# Nanobody mutations against a bacterial AraC family transcriptional regulator

The target is a bacterial AraC family transcriptional regulator, possibly one domain of it: MSAELLIAERFALDDLSFVEMVVWQLEAPVAGCEHALKYRLAYVIEGRCVVRYDNEAGKGDHRHIGGREMQYTFRSLDALQIDFWSDVSEREARK

Starting nanobody, numbered sequentially along the chain: QVQLVESGGGLVQAGDSLRVSCAGSGFTFIPLRMGWFRQAPGKEREFVASINIFGNTDYADSVRGRFTISRDNAESMMYLQMNSLKPEDTAVYYCAATLGIIRDVGSPENYKYWGQGTQVTVSS

Every structure and binding effect described here is computed rather than measured.

## Step 1: L99F+R103I

In the binder's CDR3, Leu99 rests on target Phe11, and Arg103 grazes target Leu13 and Asp14. The predicted effect of L99F+R103I is unfavorable for binding, so the starting design remains the parent sequence. The variant has no reliable pose to explain the loss.

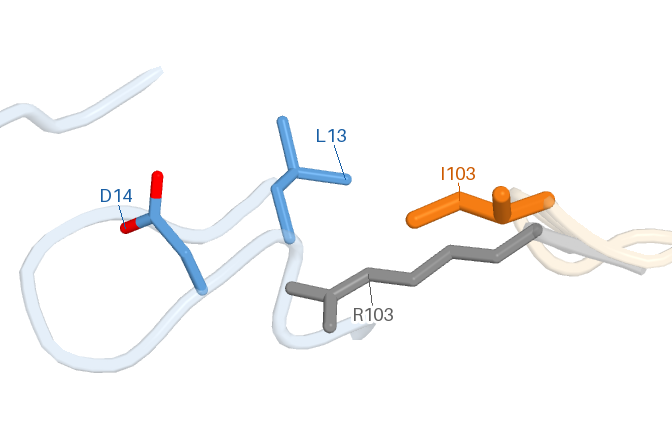
R103I near target Leu13 and Asp14, overlaid on the earlier pose, with the old side chain gray, the new one orange and target residues blue. In every panel, a dashed line is a polar contact in that particular model; a bond that most other predictions lack is treated as absent in the text.

## Step 2: R103L

Arg103, at the edge of target Leu13 and Asp14, now changes alone. Bearing R103L, the binder is predicted to bind less strongly, and arginine stays. The complex again cannot be modelled with confidence. Arginine's charge or polarity may matter more than its faint contacts suggest.

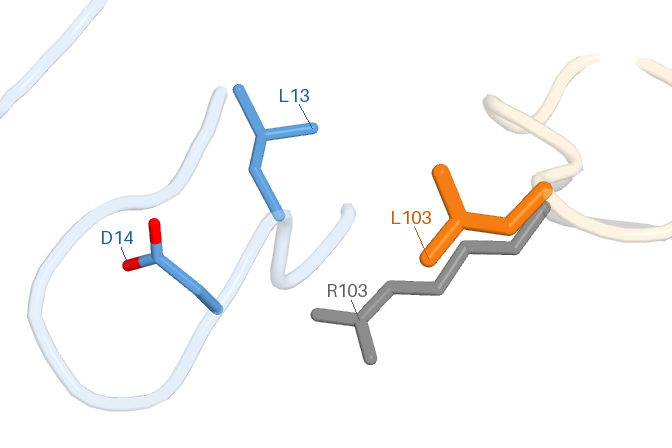
R103L, overlaid on the earlier pose, near target Leu13 and Asp14.

## Step 3: F54P+L99D

Phe54 in CDR2 lies against target Trp85 and Ser86, while Leu99 meets target Phe11. The binder bearing F54P+L99D is expected to engage the target less tightly than the parent sequence does, and both mutations are dropped. No dependable pose emerges. Proline could distort CDR2, or aspartate could put a charge against an aromatic ring.

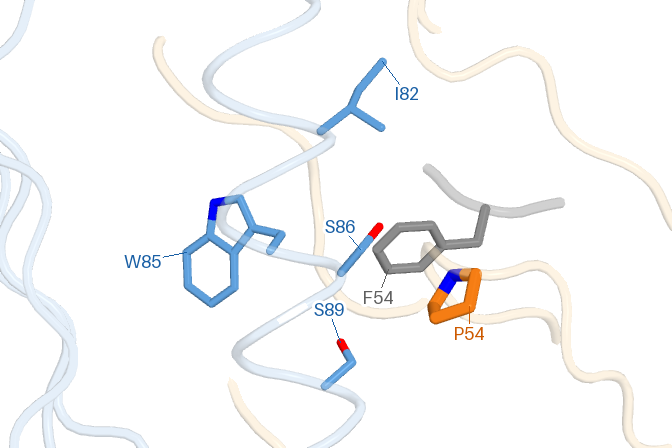
F54P with target Ile82, Trp85, Ser86 and Ser89.

## Step 4: F29V

Phe29 in CDR1 reaches target Ile7, Met21, Val23, Leu41, Leu77 and Gln81. Set against the parent sequence, the F29V variant binds tighter in the prediction and is carried forward.

Val29 touches only target Ile7, and the binder shifts. Thr28 trades its hydrogen bond to the target Leu6 backbone for one from its own backbone to target Gln81, against which Ile30 now also packs. The smaller side chain may let the loop seat better, despite touching less of the target itself.

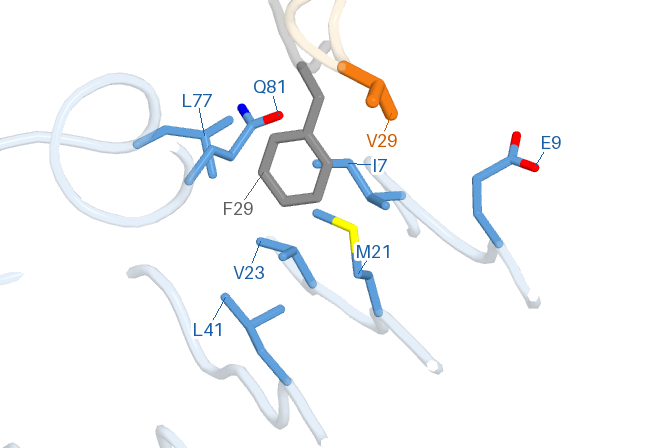
F29V with target Ile7, Met21, Val23, Leu41, Leu77 and Gln81.

## Step 5: L99Y

Tyrosine replaces the CDR3 leucine that sits on target Phe11. The computed effect of L99Y is unfavorable, and leucine stays. Tyr99 still meets that ring, but Thr28 loses its packing against target Leu6. The larger side chain may nudge the binder enough to disturb CDR1.

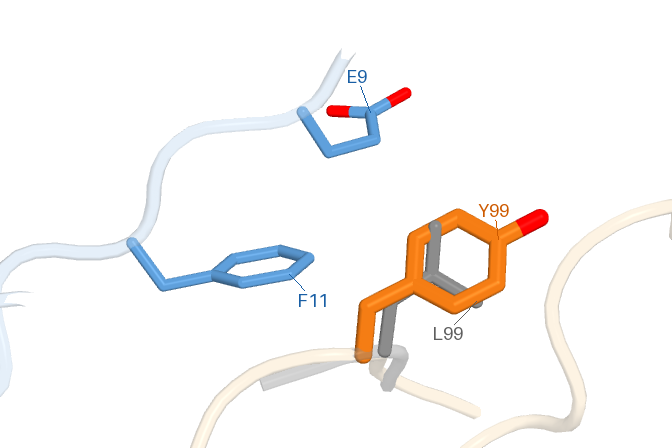
L99Y beside target Glu9 and Phe11.

## Step 6: T28N

Thr28 in CDR1 contacts target Leu6 and Ile7, and its backbone bonds to target Gln81. Bearing T28N, the binder is predicted to bind more strongly and becomes the parent sequence. Asn28 keeps those contacts and adds a hydrogen bond to the target Leu6 backbone, probably because its amide reaches farther than threonine's hydroxyl.

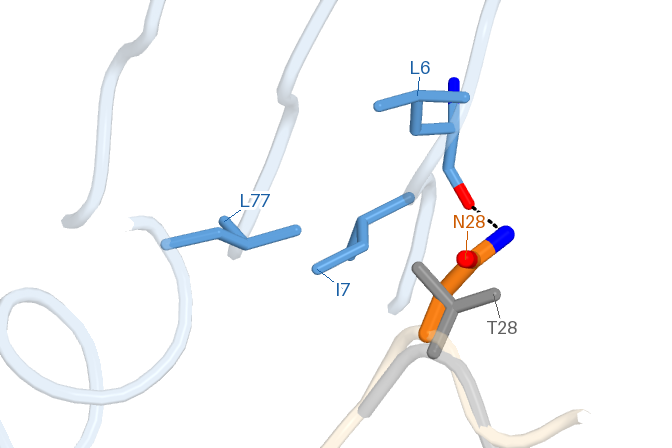
T28N with target Leu6, Ile7 and Leu77.

## Step 7: V29I+F54V

Val29 touches target Ile7, and Phe54 covers target Trp85, Ser86 and Ser89. The binder bearing V29I+F54V is modelled as engaging less tightly than the parent sequence, which is retained.

Ile29 moves to target Glu9, Phe11 and Met21, and Val54 falls short of target Ser89. Asn28 loses its hold on target Leu6 and Gln81. Either a displaced CDR1 or thinner coverage of the helix could be responsible.

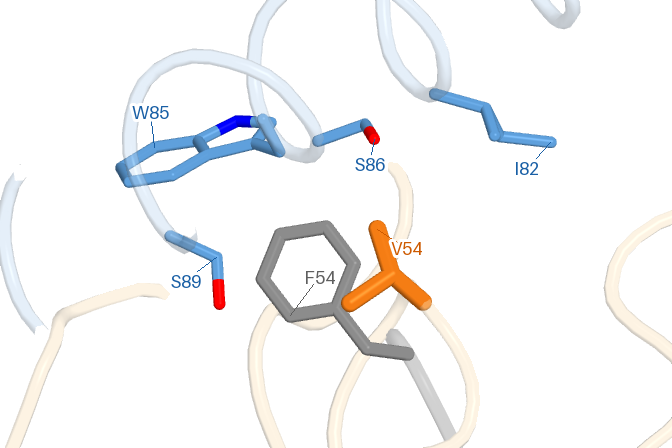
F54V with target Ile82, Trp85, Ser86 and Ser89.

## Step 8: G100I

Gly100 in CDR3 only brushes target Phe11. Compared with the parent sequence, the G100I variant is a weaker predicted binder and is set aside. Ile100 packs against target Phe11 and Leu13, but the binder moves and Asn28 lets go of target Leu6 and Gln81. The added bulk seems to cost more than its packing returns.

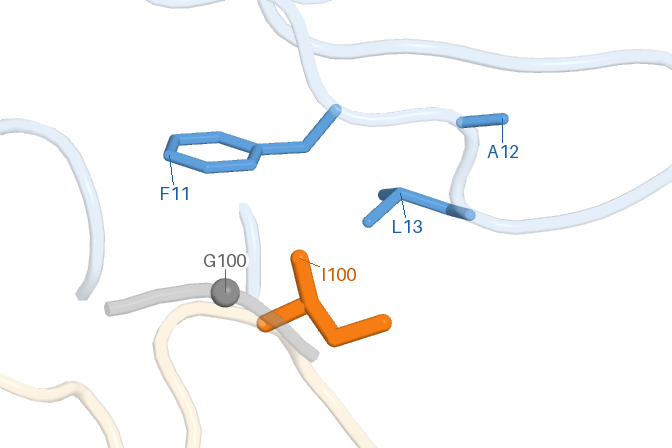
G100I beside target Phe11, Ala12 and Leu13.

## Step 9: V29R+F54A

These mutations replace Val29, on target Ile7, and Phe54, on target Trp85, Ser86 and Ser89. The predicted effect of V29R+F54A is strongly unfavorable, and neither is kept. With no trustworthy pose, the cause is uncertain. Arginine brings a long, charged group to a hydrophobic contact, while alanine removes most of a packing surface.

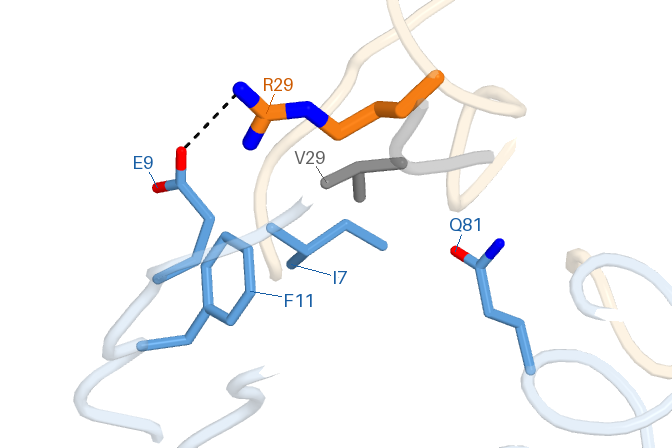
V29R with target Ile7, Glu9, Phe11 and Gln81.

## Step 10: F54M

Phe54, lying across target Trp85, Ser86 and Ser89, changes alone. With F54M, the binder is expected to bind more strongly, and the mutation joins the parent sequence.

Met54 keeps target Trp85 and Ser86 as the binder repositions. Ile53 gains target Gln81, Ile102 reaches target Glu92, and Arg103 forms a salt bridge with that glutamate. Asn28 gives up its contacts with target Leu6 and Gln81. Flexible methionine may allow a fit along the helix that outweighs these losses.

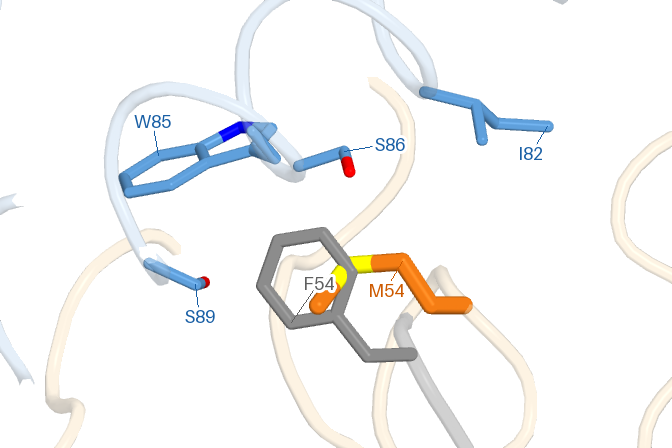
F54M with target Ile82, Trp85, Ser86 and Ser89.

## Step 11: L99F+I102L

In CDR3, Leu99 contacts target Phe11, and Ile102 contacts target Leu13 and Glu92. The binder bearing L99F+I102L is predicted to engage far less tightly than the parent sequence, and the pair is discarded. Both positions keep their partners, but the salt bridge from Arg103 to target Glu92 breaks. The altered shapes may rearrange the loop, though neither mutation can be singled out.

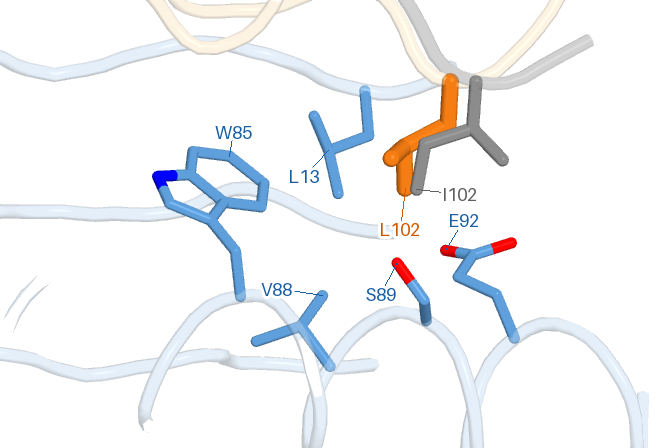
I102L with target Leu13, Trp85, Val88, Ser89 and Glu92.

## Step 12: G100M

Gly100 now lies just within reach of target Phe11, Leu13 and Trp85. Against the parent sequence, the G100M variant has much weaker computed binding and is dropped. Met100 merely skims target Phe11 and Ala12. Ile53 loses target Gln81, and both Ile102 and Arg103 lose target Glu92, suggesting that the long side chain pushes the binder out of place.

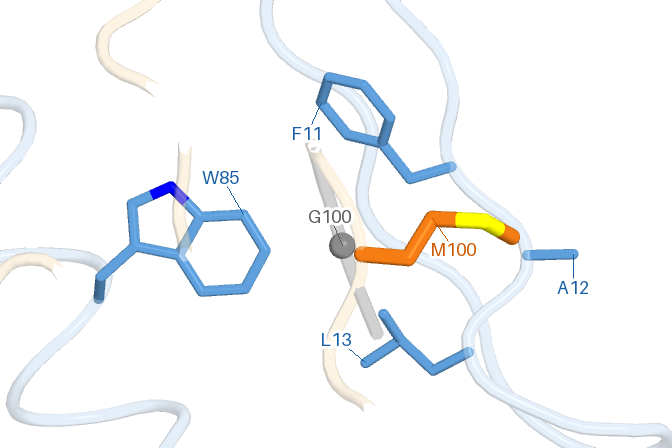
G100M with target Phe11, Ala12, Leu13 and Trp85.

## Step 13: L32V+G100N

Leu32 in CDR1 leans on target Trp85, while Gly100 lightly touches target Phe11, Leu13 and Trp85. The predicted effect of L32V+G100N is favorable, and both are carried forward.

Val32 retains target Trp85. Asn100 packs against target Phe11 and hydrogen-bonds to the target Ala12 backbone. Ile101 gains target Trp85 and Ser89, while Ile102 loses target Glu92. An amide plausibly suits the strand's exposed backbone, but the smaller Val32 may also help by making room.

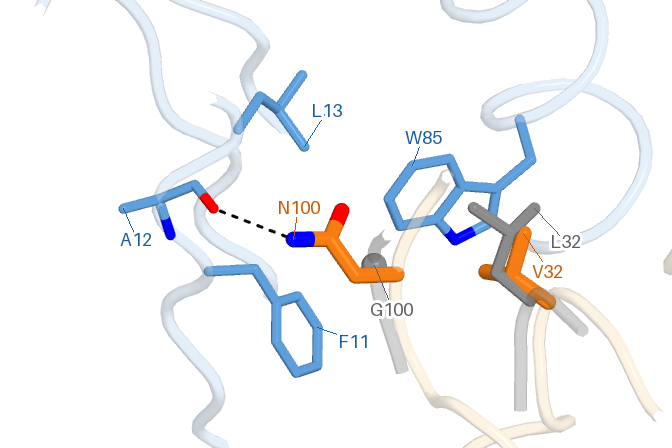
G100N and L32V with target Phe11, Ala12, Leu13 and Trp85.

## Step 14: N100F

Asn100 contacts target Phe11 and bonds to the backbone of target Ala12. Bearing N100F, the binder is predicted to bind far less strongly, so asparagine stays. No reliable pose is found. Phenylalanine cannot make the side-chain hydrogen bond, and it probably crowds this site, as isoleucine and methionine appear to.

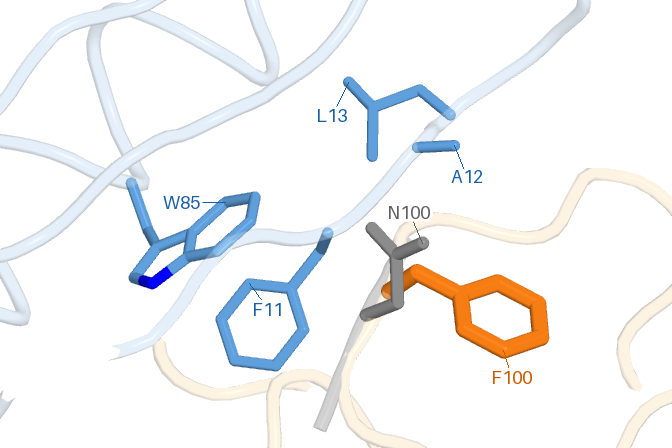
N100F with target Phe11, Ala12, Leu13 and Trp85.

## Step 15: I30L+T98V

Ile30 in CDR1 sits against target Asp78 and Gln81, with its backbone bonded to the latter. Thr98 in CDR3 has no consistent target contact. The binder bearing I30L+T98V is expected to engage more tightly than the parent sequence and replaces it.

Leu30 keeps the old contacts and adds target Ile82, while Val98 stays off the interface. The extra hydrophobic packing is a plausible cause, although Val98 could act indirectly through CDR3.

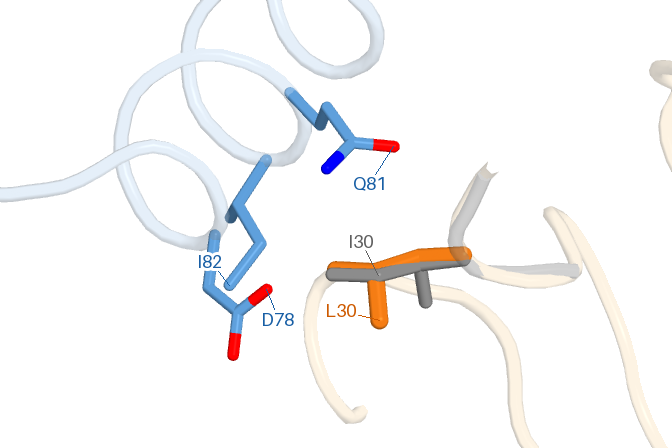
I30L beside target Asp78, Gln81 and Ile82.

## Step 16: I101V

Ile101 in CDR3 nestles among target Trp85, Val88, Ser89 and Glu92. Relative to the parent sequence, the I101V variant binds more weakly in the prediction and is not kept. Val101 makes only a glancing contact with target Leu13. Being one carbon shorter apparently costs it its seat on the helix.

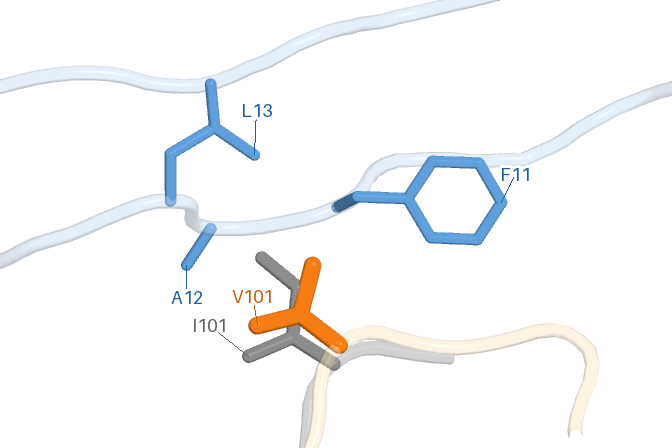
I101V near target Phe11, Ala12 and Leu13, with the earlier binder overlaid on the new pose.

## Step 17: L99Q+I101T

Polar residues replace Leu99, on target Phe11, and Ile101, on target Trp85, Val88, Ser89 and Glu92. The computed effect of L99Q+I101T is unfavorable, leaving the parent sequence unchanged.

Gln99 hardly reaches target Phe11, and Thr101 bonds to the target Ala12 backbone. In the shifted pose, Asn28 bonds to target Gln81, Met54 gains target Val88, and Val32 swaps target Trp85 for Phe11. Leu30 loses target Asp78, and Ile53 loses target Gln81. The new contacts probably do not repay the lost hydrophobic packing.

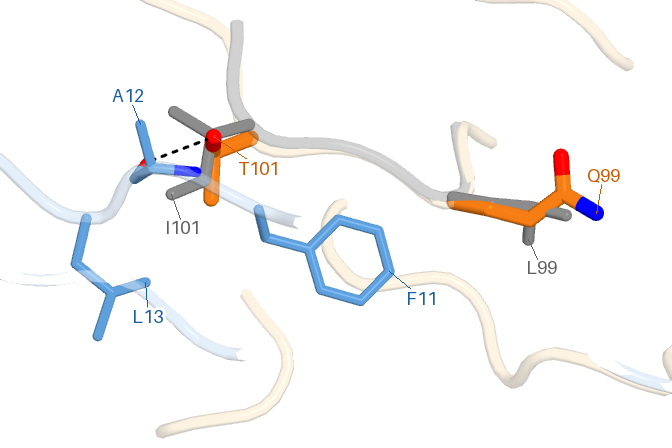
I101T and L99Q near target Phe11, Ala12 and Leu13, with the earlier binder overlaid on the new pose.

## Step 18: N28V+I101L

Asn28 now only grazes target Leu6, Ile7 and Glu9, while Ile101 holds target Trp85, Val88, Ser89 and Glu92. Bearing N28V+I101L, the binder is predicted to bind less strongly, and neither mutation is adopted.

Val28 packs against target Leu6 and Ile7, and its backbone bonds to target Gln81. Asn100 gains packing against target Phe11, but Ile53 loses target Gln81. Leu101 exchanges target Val88 and Ser89 for Leu13. A poorer helix fit may explain the result, though Val28 could contribute.

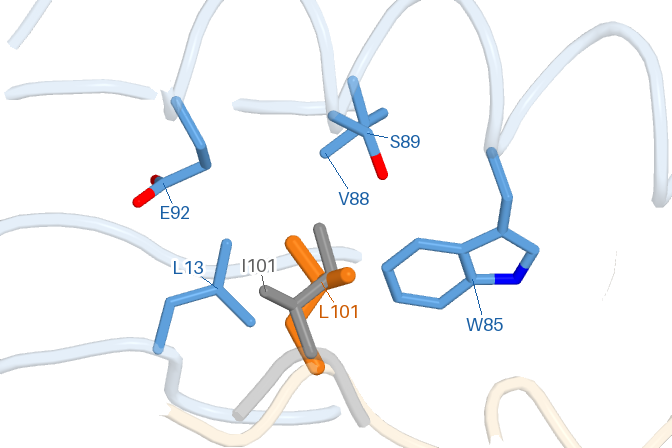
I101L with target Leu13, Trp85, Val88, Ser89 and Glu92.

## Step 19: V29I

Val29, resting on target Ile7, becomes isoleucine with no accompanying change. The binder bearing V29I is modelled as engaging less tightly than the parent sequence, so valine stays. Ile29 keeps target Ile7 and adds Glu9 and Phe11. These contacts alone do not explain the loss, though it fits a preference for a small side chain here.

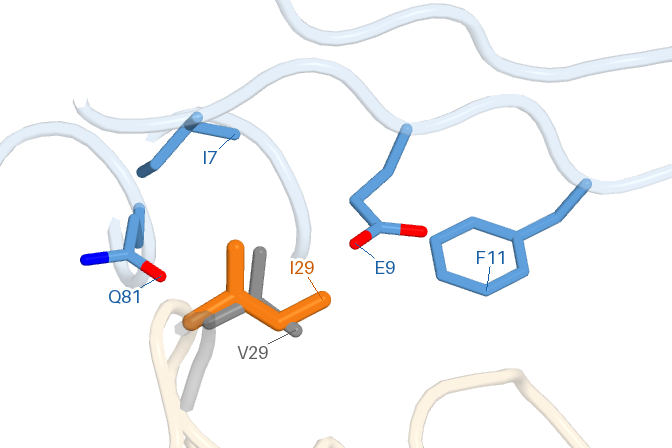
V29I with target Ile7, Glu9, Phe11 and Gln81.

## T28N+F29V+I30L+L32V+F54M+T98V+G100N

The best design is the one from step 15. It has a confidently modelled interface and is predicted to bind far better than the starting nanobody.

Final sequence: QVQLVESGGGLVQAGDSLRVSCAGSGFNVLPVRMGWFRQAPGKEREFVASINIMGNTDYADSVRGRFTISRDNAESMMYLQMNSLKPEDTAVYYCAAVLNIIRDVGSPENYKYWGQGTQVTVSS

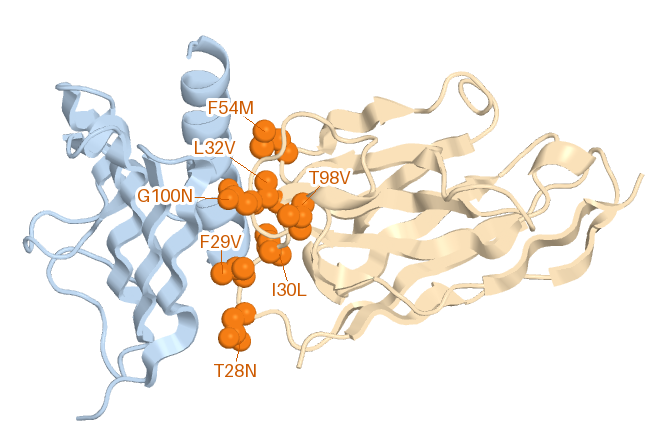
The whole final complex, with the target pale blue, the binder pale orange and side chains that differ from the start as orange spheres.

The predictions favor aliphatic side chains along the target's helical face. Binder Leu30 covers target Asp78, Gln81 and Ile82 and bonds to Gln81 through its backbone. Val32 and Ile53 share target Trp85, with Ile53 also reaching Gln81 and Ile82, and flexible Met54 meets target Ser86. Ile101 spans target Trp85, Val88, Ser89 and Glu92, and every variant that replaces it fares worse.

On the target's strands, the predictions favor a small valine at binder position 29 against target Ile7, leucine at 99 against target Phe11, and asparagine at 100 to bond with the target Ala12 backbone.

They disfavor larger residues at binder position 29, aromatic or polar replacements at 99, bulky hydrophobic groups at 100 and hydrophobic replacements for Arg103, although at 99 only tyrosine is tested alone. Extra contacts at one position are a poor guide to predicted binding, and the fit of all three loops together appears to matter more.